# A nanobody against a Bacteroidales haloacid dehalogenase-type hydrolase

Target hydrolase sequence: MIKNLLFDLGGIFMTLCRANSVRRFQALGVERADDLLDAYTQNGIFLEVEEGKISAQTFCQRLGELAHRRVSYAEAEDAWLGFITDVPQYKLDYLLTLRRRGYRIDILSNTNPFILGWARSPRFSPDGHGLTHYVDHIYASYELGCVKPGEEIFRKALQQGELKPEETLFIDDSKKNVEQGDRMGLHTLWVENGGDFRPELEAVLKVSGLEAEVNS

Starting nanobody (VHH) sequence: QVQLVESGGGSVQAGGSLRLSCAASGRTEFPLSMAWFRQAPGKERENVAVINQSGGRTYYAESVKGRFTISRDNAKNTVYLQMNSLKPEDTAVYYCAAAHYTLNYWVASDPYAYWGQGTQVTVSS

A model of the two together, with the target as the first chain:
């Protein structure tokens, strides 16, 4: 019945600390960074880059205007990566076990070119692998041109992945995102930010297997 | 972490109506899938109705379709069961149940993590 697992990225596979990123942007000269950065949905140019309305290059230029200095890509990347305090290997290893069990593993993320570029690199996992080693597909907000919890991003991800909503479990730590996935006809699982989601996910998969037996 | 409290039970004559409420507290700022179950004396507990996290989808046991309506007010973290055209066969203890997930179909054996204490409904002929 459930064949596809569509995961959020931040707060699930990456342990987040907004305050670190705020401090790093402030150190670059962006005094109002606390107003622009949020745990779920950014503001200003920080939202624009995650919506794909501006490029990474344009983001650096606009950031430099706010900071009253030139800001390089590397400096902006380092400030964005301040968000990330840990990438728990056991959660990534669990994805490999789910794929071996026959599940398709996809990501649906509000993210930006700096974070996702790093996540695709060997710097991502403690074992030295990029995110694509663990997952089948990644749907990023800045590549799709829209953000969760908007309906459009879900429609685009489902279409690009050729995912049937009735066969797809959407897993996120945001109330608004889970409610939107539910309205889209997805199976949904709300999980705690930063927690170990494995027991809750296994319970849902077990229930889904029982329904498939009854209805087959 | 989540506590469920049912209310609105009581006695009514056949053909009458009752409205049950289930108030959730604790870890309820996040969406919950919710259901009503009932257990008559000497019988197994059975699923009566299910409502998804957004309230947009509902499921009913065949024995209550057209007579019972499940609804929710997410601002109050409360789920309701409107029971109309009550029959003596509806006499049971009614339980509210909740989970952190939603399936897009009804499963009678859903494993709910949280349960209320129950409220008695008695329908006299």
């Amino acid at each position: 019945m459930i064949k596809n697992l569509l995961f959020d990225l931040g707060g699930i596979f990456m342990t987040l600390c907004r305050a670190n990123s705020v401090r790093r942007f402030q150190a670059l000269g962006v005094e109002r960074a606390d107003d622009l950065l949020d745990a779920y949905t950014q503001n200003g140019i920080f939202l624009e880059v995650e919506e794909g309305k501006i490029s990474a290059q344009t983001f650096c230029q606009r950031l430099g205007e706010l900071a009253h200095r030139r800001v390089s890509y590397a400096e902006a990347e380092d400030a964005w990566l301040g968000f990330i305090t840990d990438v728990p290997q056991y959660k990534l290893d669990y994805l490999l076990t789910l794929r071996r069990r026959g599940y398709r593993i996809d990501i649906l993320s509000n993210t930006n070119p700096f974070i996702l570029g790093w996540a695709r690199s060997p710097r991502f996992s403690p074992d030295g692998h990029g995110l694509t080693h663990y997952v089948d597909h990644i749907y990023a907000s800045y590549e799709l041109g829209c953000v969760k919890p908007g309906e459009e991003i879900f429609r685009k991800a489902l279409q690009q992945g050729e995912l049937k909503p009735e066969e797809t479990l959407f897993i996120d730590d945001s109330k608004k995102n889970v409610e939107q996935g539910d309205r889209m006809g997805l199976h949904t699982l709300w999980v705690e930010n930063g927690g170990d989601f494995r027991p809750e996910l296994e319970a849902v998969l077990k229930v889904s297997g029982l329904e498939a037996e009854v209805n087959s | 972490q989540v506590q469920l409290v049912e209310s609105g039970g009581g006695s009514v004559q056949a053909g009458g109506s009752l409205r049950l409420s289930c108030a959730a507290s604790g870890r309820t700022e996040f969406p919950l899938s919710m259901a009503w179950f009932r257990q008559a004396p000497g019988k197994e507990r059975e699923n009566v109705a299910v409502i998804n996290q957004s309230g947009g989808r509902t499921y009913y046991a065949e024995s209550v379709k057209g007579r019972f309506t499940i609804s929710r007010d997410n601002a109050k973290n409360t789920v309701y069961l409107q029971m109309n055209s009550l029959k003596p066969e509806d006499t049971a203890v009614y339980y509210c149940a909740a989970a952190h997930y939603t399936l897009n179909y009804w499963v009678a054996s859903d494993p709910y993590a949280y349960w209320g204490q129950g409220t008695q409904v008695t329908v006299s002929s």

The site centres on a target strand, His187 to Trp190, flanked by helices carrying Lys175 to Arg183 and Glu200 to Glu211. The nanobody's CDR3 loop pairs with the strand through backbone hydrogen bonds, CDR1 lies against Trp190, and CDR2 gathers around Asp182.

Numbering runs sequentially along each chain, without an antibody scheme, so residues numbered above 125 always belong to the target and the others named here to the binder. All structures and changes in binding come from computation, not measurement. Each mutant is made from and compared with the working design, the best so far.

## The flanking helices and Trp190

Q: Should Arg57Thr and Tyr101Ser go into affinity maturation together?

A: No; the pair is predicted to undermine binding severely. Arg57 in CDR2 ordinarily makes a salt bridge and a hydrogen bond with target Asp182, while Tyr101 in CDR3 rests on Leu189 and Val204. The mutant cannot be placed reliably on the target, and the blame cannot be divided between its substitutions.

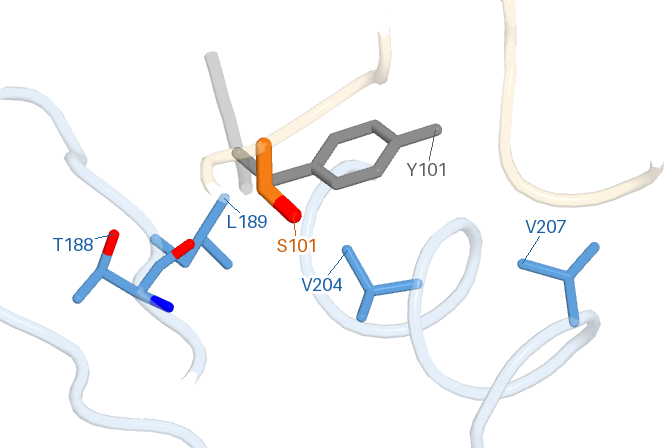
Tyr101Ser near target Thr188, Leu189, Val204 and Val207, with the old side chain gray, the new one orange and target residues blue. Throughout, dashed lines are the polar contacts of just the one model drawn; only those that persist from model to model count as bonds in the text.

Q: Does Phe30Ile weaken or strengthen the association?

A: It strengthens the modelled association greatly and enters the working design. Both side chains lie against target Trp190 from CDR1, and new hydrogen bonds appear elsewhere, from the backbones of Gln53 and Thr102 to Asp182 and Thr188 respectively. The smaller, branched residue may let the loops settle better, though its own contacts do not explain the gain.

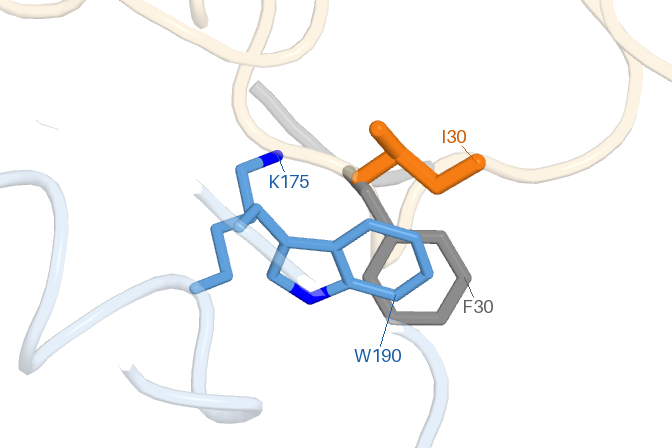
Phe30Ile beside target Lys175 and Trp190.

## CDR3 along the strand

Q: Is binding better after His100Tyr, or not?

A: Not; predicted binding is much worse. Tyrosine keeps histidine's backbone pairing and packing with target Trp190 and reaches Lys175, but gives up a hydrogen bond to Glu200. CDR1 also rearranges, with Ile30 leaving Trp190 and Glu29 moving against it. The larger ring may crowd that loop.

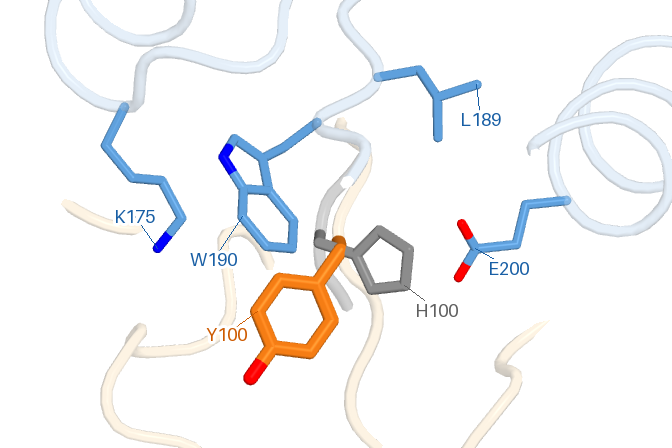
His100Tyr among target Lys175, Leu189, Trp190 and Glu200.

Q: Would you classify binding after Tyr101Leu as increased, decreased or unchanged?

A: Decreased, and sharply, in the prediction. Tyrosine covers the hydrophobic target residues Leu189 and Val204, whereas the leucine mutant yields no trustworthy complex to inspect. Since leucine is hydrophobic too, this patch probably needs the reach or flat face of a ring.

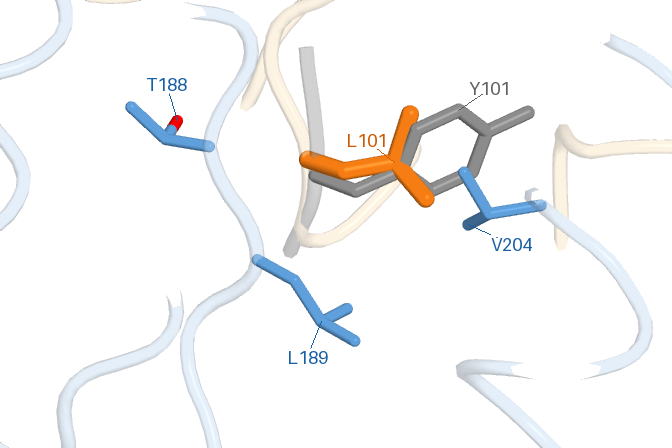
Tyr101Leu near target Thr188, Leu189 and Val204.

Q: Which label fits Asn104Ser: beneficial, detrimental or neutral?

A: Detrimental to computed binding. Asparagine touches target Glu166 and His187 and hydrogen-bonds to His187 and the Gly185 backbone. Serine retains only the hydrogen bonds to His187, and Thr102 loses one to Thr188. Serine seems too short to span these partners.

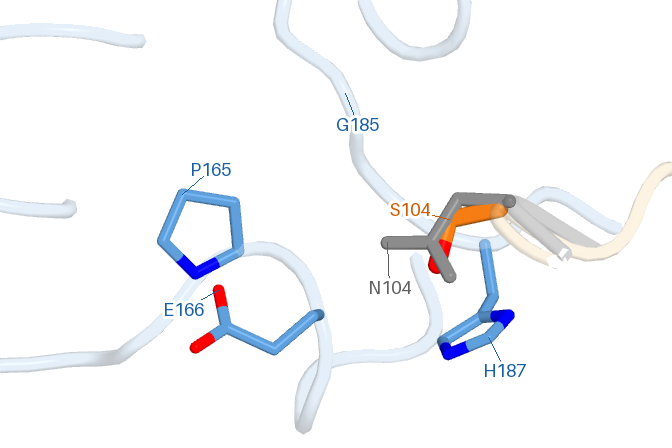
Asn104Ser with target Pro165, Glu166, Gly185 and His187.

Q: True or false: the mutant combining His100Tyr and Thr102Ser binds less tightly than the working design?

A: True; it is expected to bind less tightly. Both positions still pair with the target strand's backbone, but the bond to Glu200 and Thr102's second bond to Thr188 disappear, and Ile30 again leaves Trp190. The drop is smaller than with His100Tyr alone, so serine may help accommodate the tyrosine, perhaps through binder Leu32's new contacts with Val178 and Thr188.

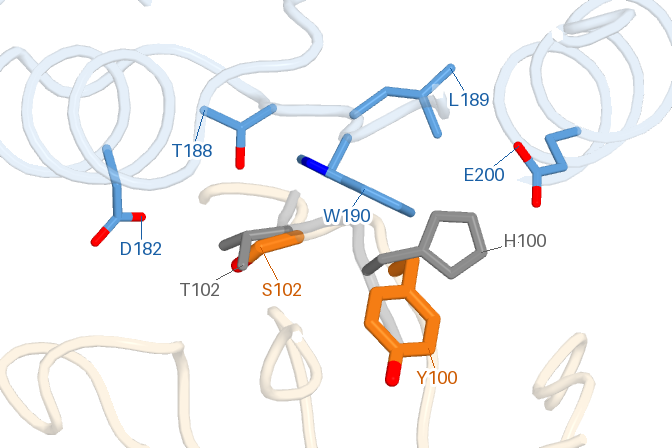
His100Tyr and Thr102Ser with target Asp182, Thr188, Leu189, Trp190 and Glu200.

## Around Asp182

Q: Should Ser54Leu go into affinity maturation?

A: No; it badly undermines predicted binding. Serine hydrogen-bonds to target Asp182 through both backbone and side chain. Leucine leans on Glu179 and Arg183 but makes neither bond, and Gln53 loses its backbone bond to Asp182 too. The added bulk plausibly pushes CDR2 away from the aspartate.

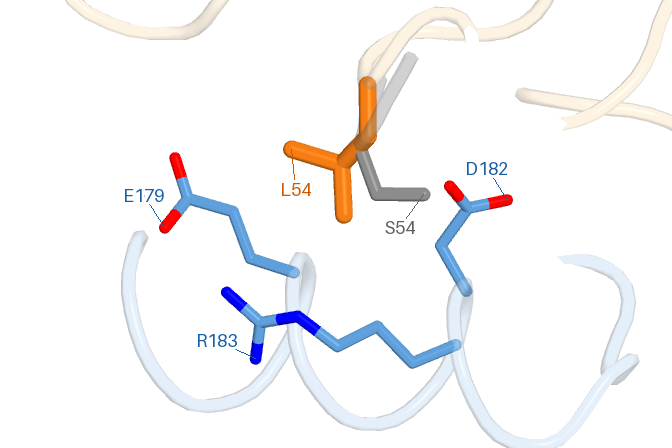
Ser54Leu beside target Glu179, Asp182 and Arg183.

Q: Does Asn52Ser weaken or strengthen the association?

A: It strengthens it in the model and is carried forward. Serine keeps a hydrogen bond to target Asp182 without asparagine's packing there. Ser54 now nestles against Glu179 and Asp182, and Arg57 against Gly185, although Arg57 and Thr102 each lose a hydrogen bond. A shorter side chain may let the loop sit closer.

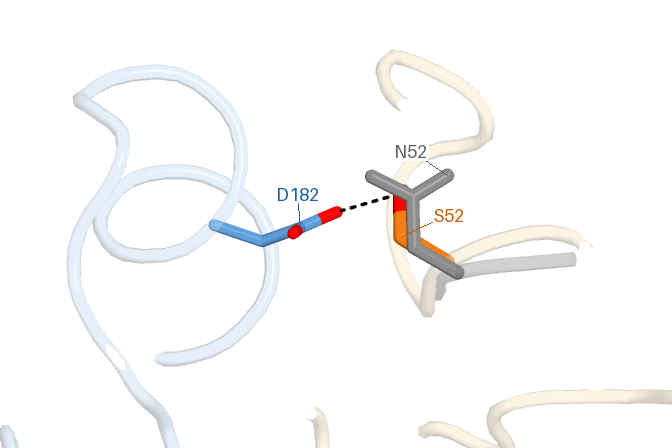
Asn52Ser next to target Asp182.

Q: Is binding better after Glu29Asp with Ser54Ala, or not?

A: Better, by prediction, and both join the working design. Position 29 only grazes target Lys175 and Trp190 in either form. Alanine lacks serine's side-chain bond to Asp182 but preserves the backbone bond and the fit against Glu179, Asp182 and Arg183. The hydroxyl therefore looks dispensable, but the contacts do not explain the gain, and neither substitution can claim it alone.

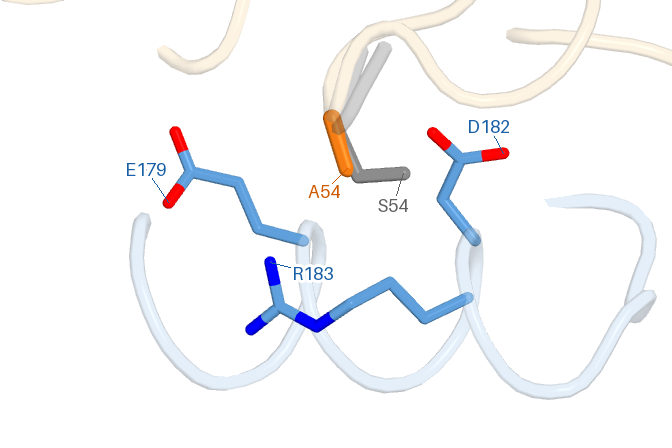
Ser54Ala beside target Glu179, Asp182 and Arg183.

## CDR3 near His187 and Glu211

Q: In this updated working design, does Asn104Ser leave binding increased, decreased or unchanged?

A: Computed binding is decreased again. Asparagine's links to target Gly185 and His187 give way to a bond from serine's backbone to Glu211. A loss in both backgrounds suggests that the longer amide suits this spot.

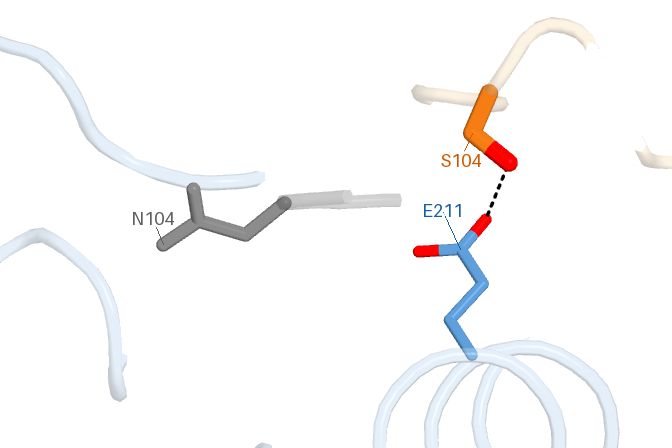
Asn104Ser near target Glu211, with the old binder laid onto the new pose.

Q: Is Trp106Arg beneficial, detrimental or neutral?

A: Neutral for predicted binding, so Trp106 stays. Either residue merely brushes target Glu211, and arginine forms no salt bridge with it, though Thr102 regains a bond to Thr188. The position seems too peripheral for the added charge to help.

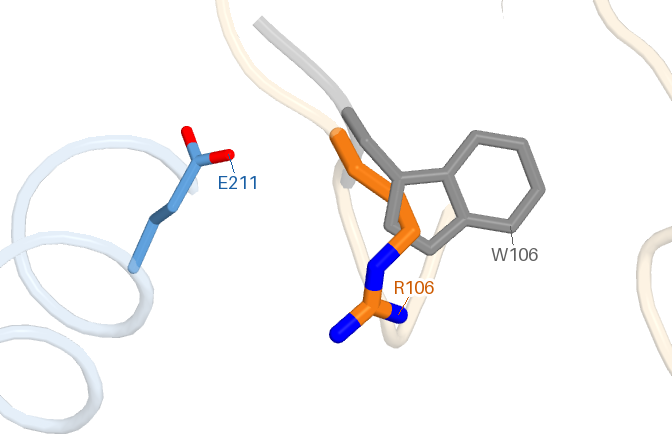
Trp106Arg near target Glu211.

## Across the strand and its neighbours

Q: True or false: the Pro31Leu mutant binds less tightly than the working design?

A: True; modelled binding is far weaker. Proline sits against target Lys175, Val178 and Trp190, while leucine finds no lasting contact. Binder Leu32 moves onto that surface, and Thr28 and Gln53 lose their hydrogen bonds to the target. Proline's compact ring probably both fills the space and shapes CDR1.

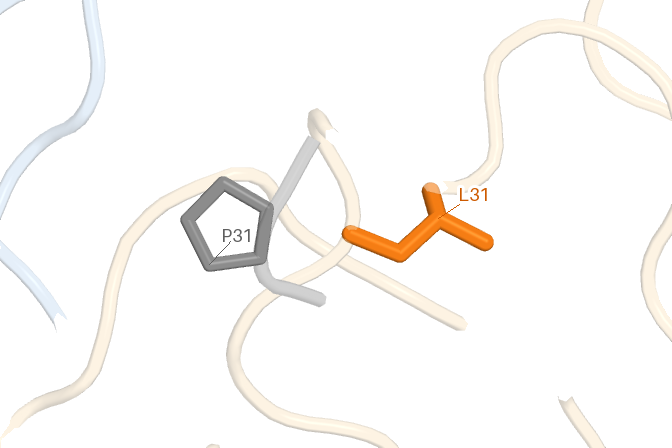
Pro31Leu, with the old binder laid onto the new pose and no target residue close enough to draw.

Q: Should Gln53Leu and His100Arg go into affinity maturation together?

A: No; they are expected to weaken binding greatly. Leucine trades glutamine's hydrogen bond to target Thr188 for contact with Val178 and Asp182, and Ala54 leaves Glu179. Arginine keeps the Trp190 contacts and replaces the Glu200 hydrogen bond with a salt bridge. Either substitution could be responsible, but a new salt bridge evidently guarantees nothing.

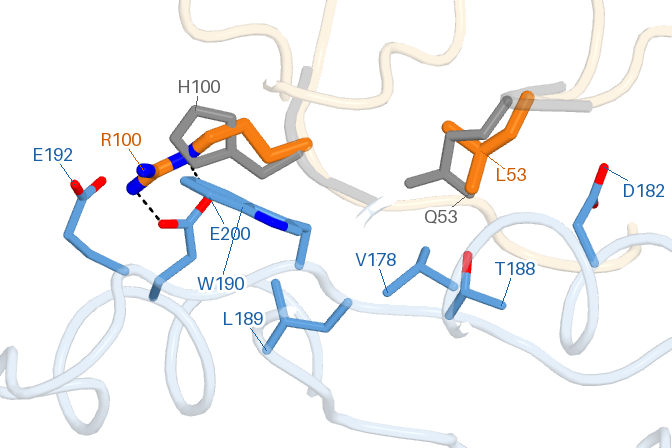
Gln53Leu and His100Arg with target residues including Val178, Asp182, Thr188, Trp190 and Glu200.

Q: Does Tyr105Thr weaken or strengthen the association?

A: Neither; predicted binding is about the same, and Tyr105 stays. Threonine still touches target Glu211 but loses tyrosine's contact with His187 and hydrogen bond to the Ser208 backbone. Binder Leu103 picks up Val207, which may compensate.

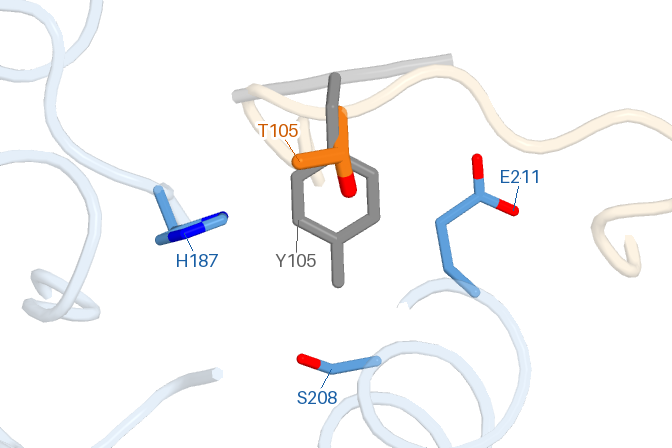
Tyr105Thr with target His187, Ser208 and Glu211.

## The whole interface

The best design overall carries Glu29Asp, Phe30Ile, Asn52Ser and Ser54Ala. It is predicted to bind far better than the start, with a confidently modelled interface.

Final sequence: QVQLVESGGGSVQAGGSLRLSCAASGRTDIPLSMAWFRQAPGKERENVAVISQAGGRTYYAESVKGRFTISRDNAKNTVYLQMNSLKPEDTAVYYCAAAHYTLNYWVASDPYAYWGQGTQVTVSS

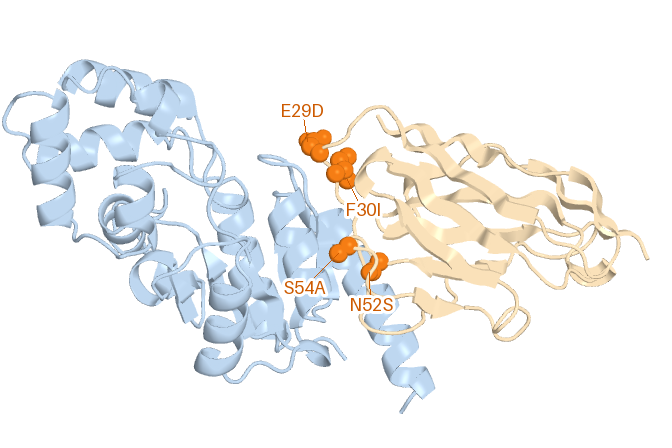
The final complex, with the target pale blue, the binder pale orange and side chains that differ from the start as orange spheres.

The predictions favor a binder whose positions 100 and 102 pair with the target strand at Trp190 and Thr188. Alongside that pairing, they prefer histidine at 100 to reach Glu200, an aromatic tyrosine at 101 over Leu189 and Val204, and asparagine at 104 spanning Gly185 and His187. In CDR1, Ile30 and Pro31 suit the surface around target Trp190. CDR2 fares best with small residues at 52 and 54 around Asp182, with Gln53 and Arg57 retained, though neither is tested alone.

The changes to avoid, by these predictions, are added bulk at binder positions 31, 54 and 100 and shorter side chains at 101 and 104. Positions 105 and 106 appear more forgiving.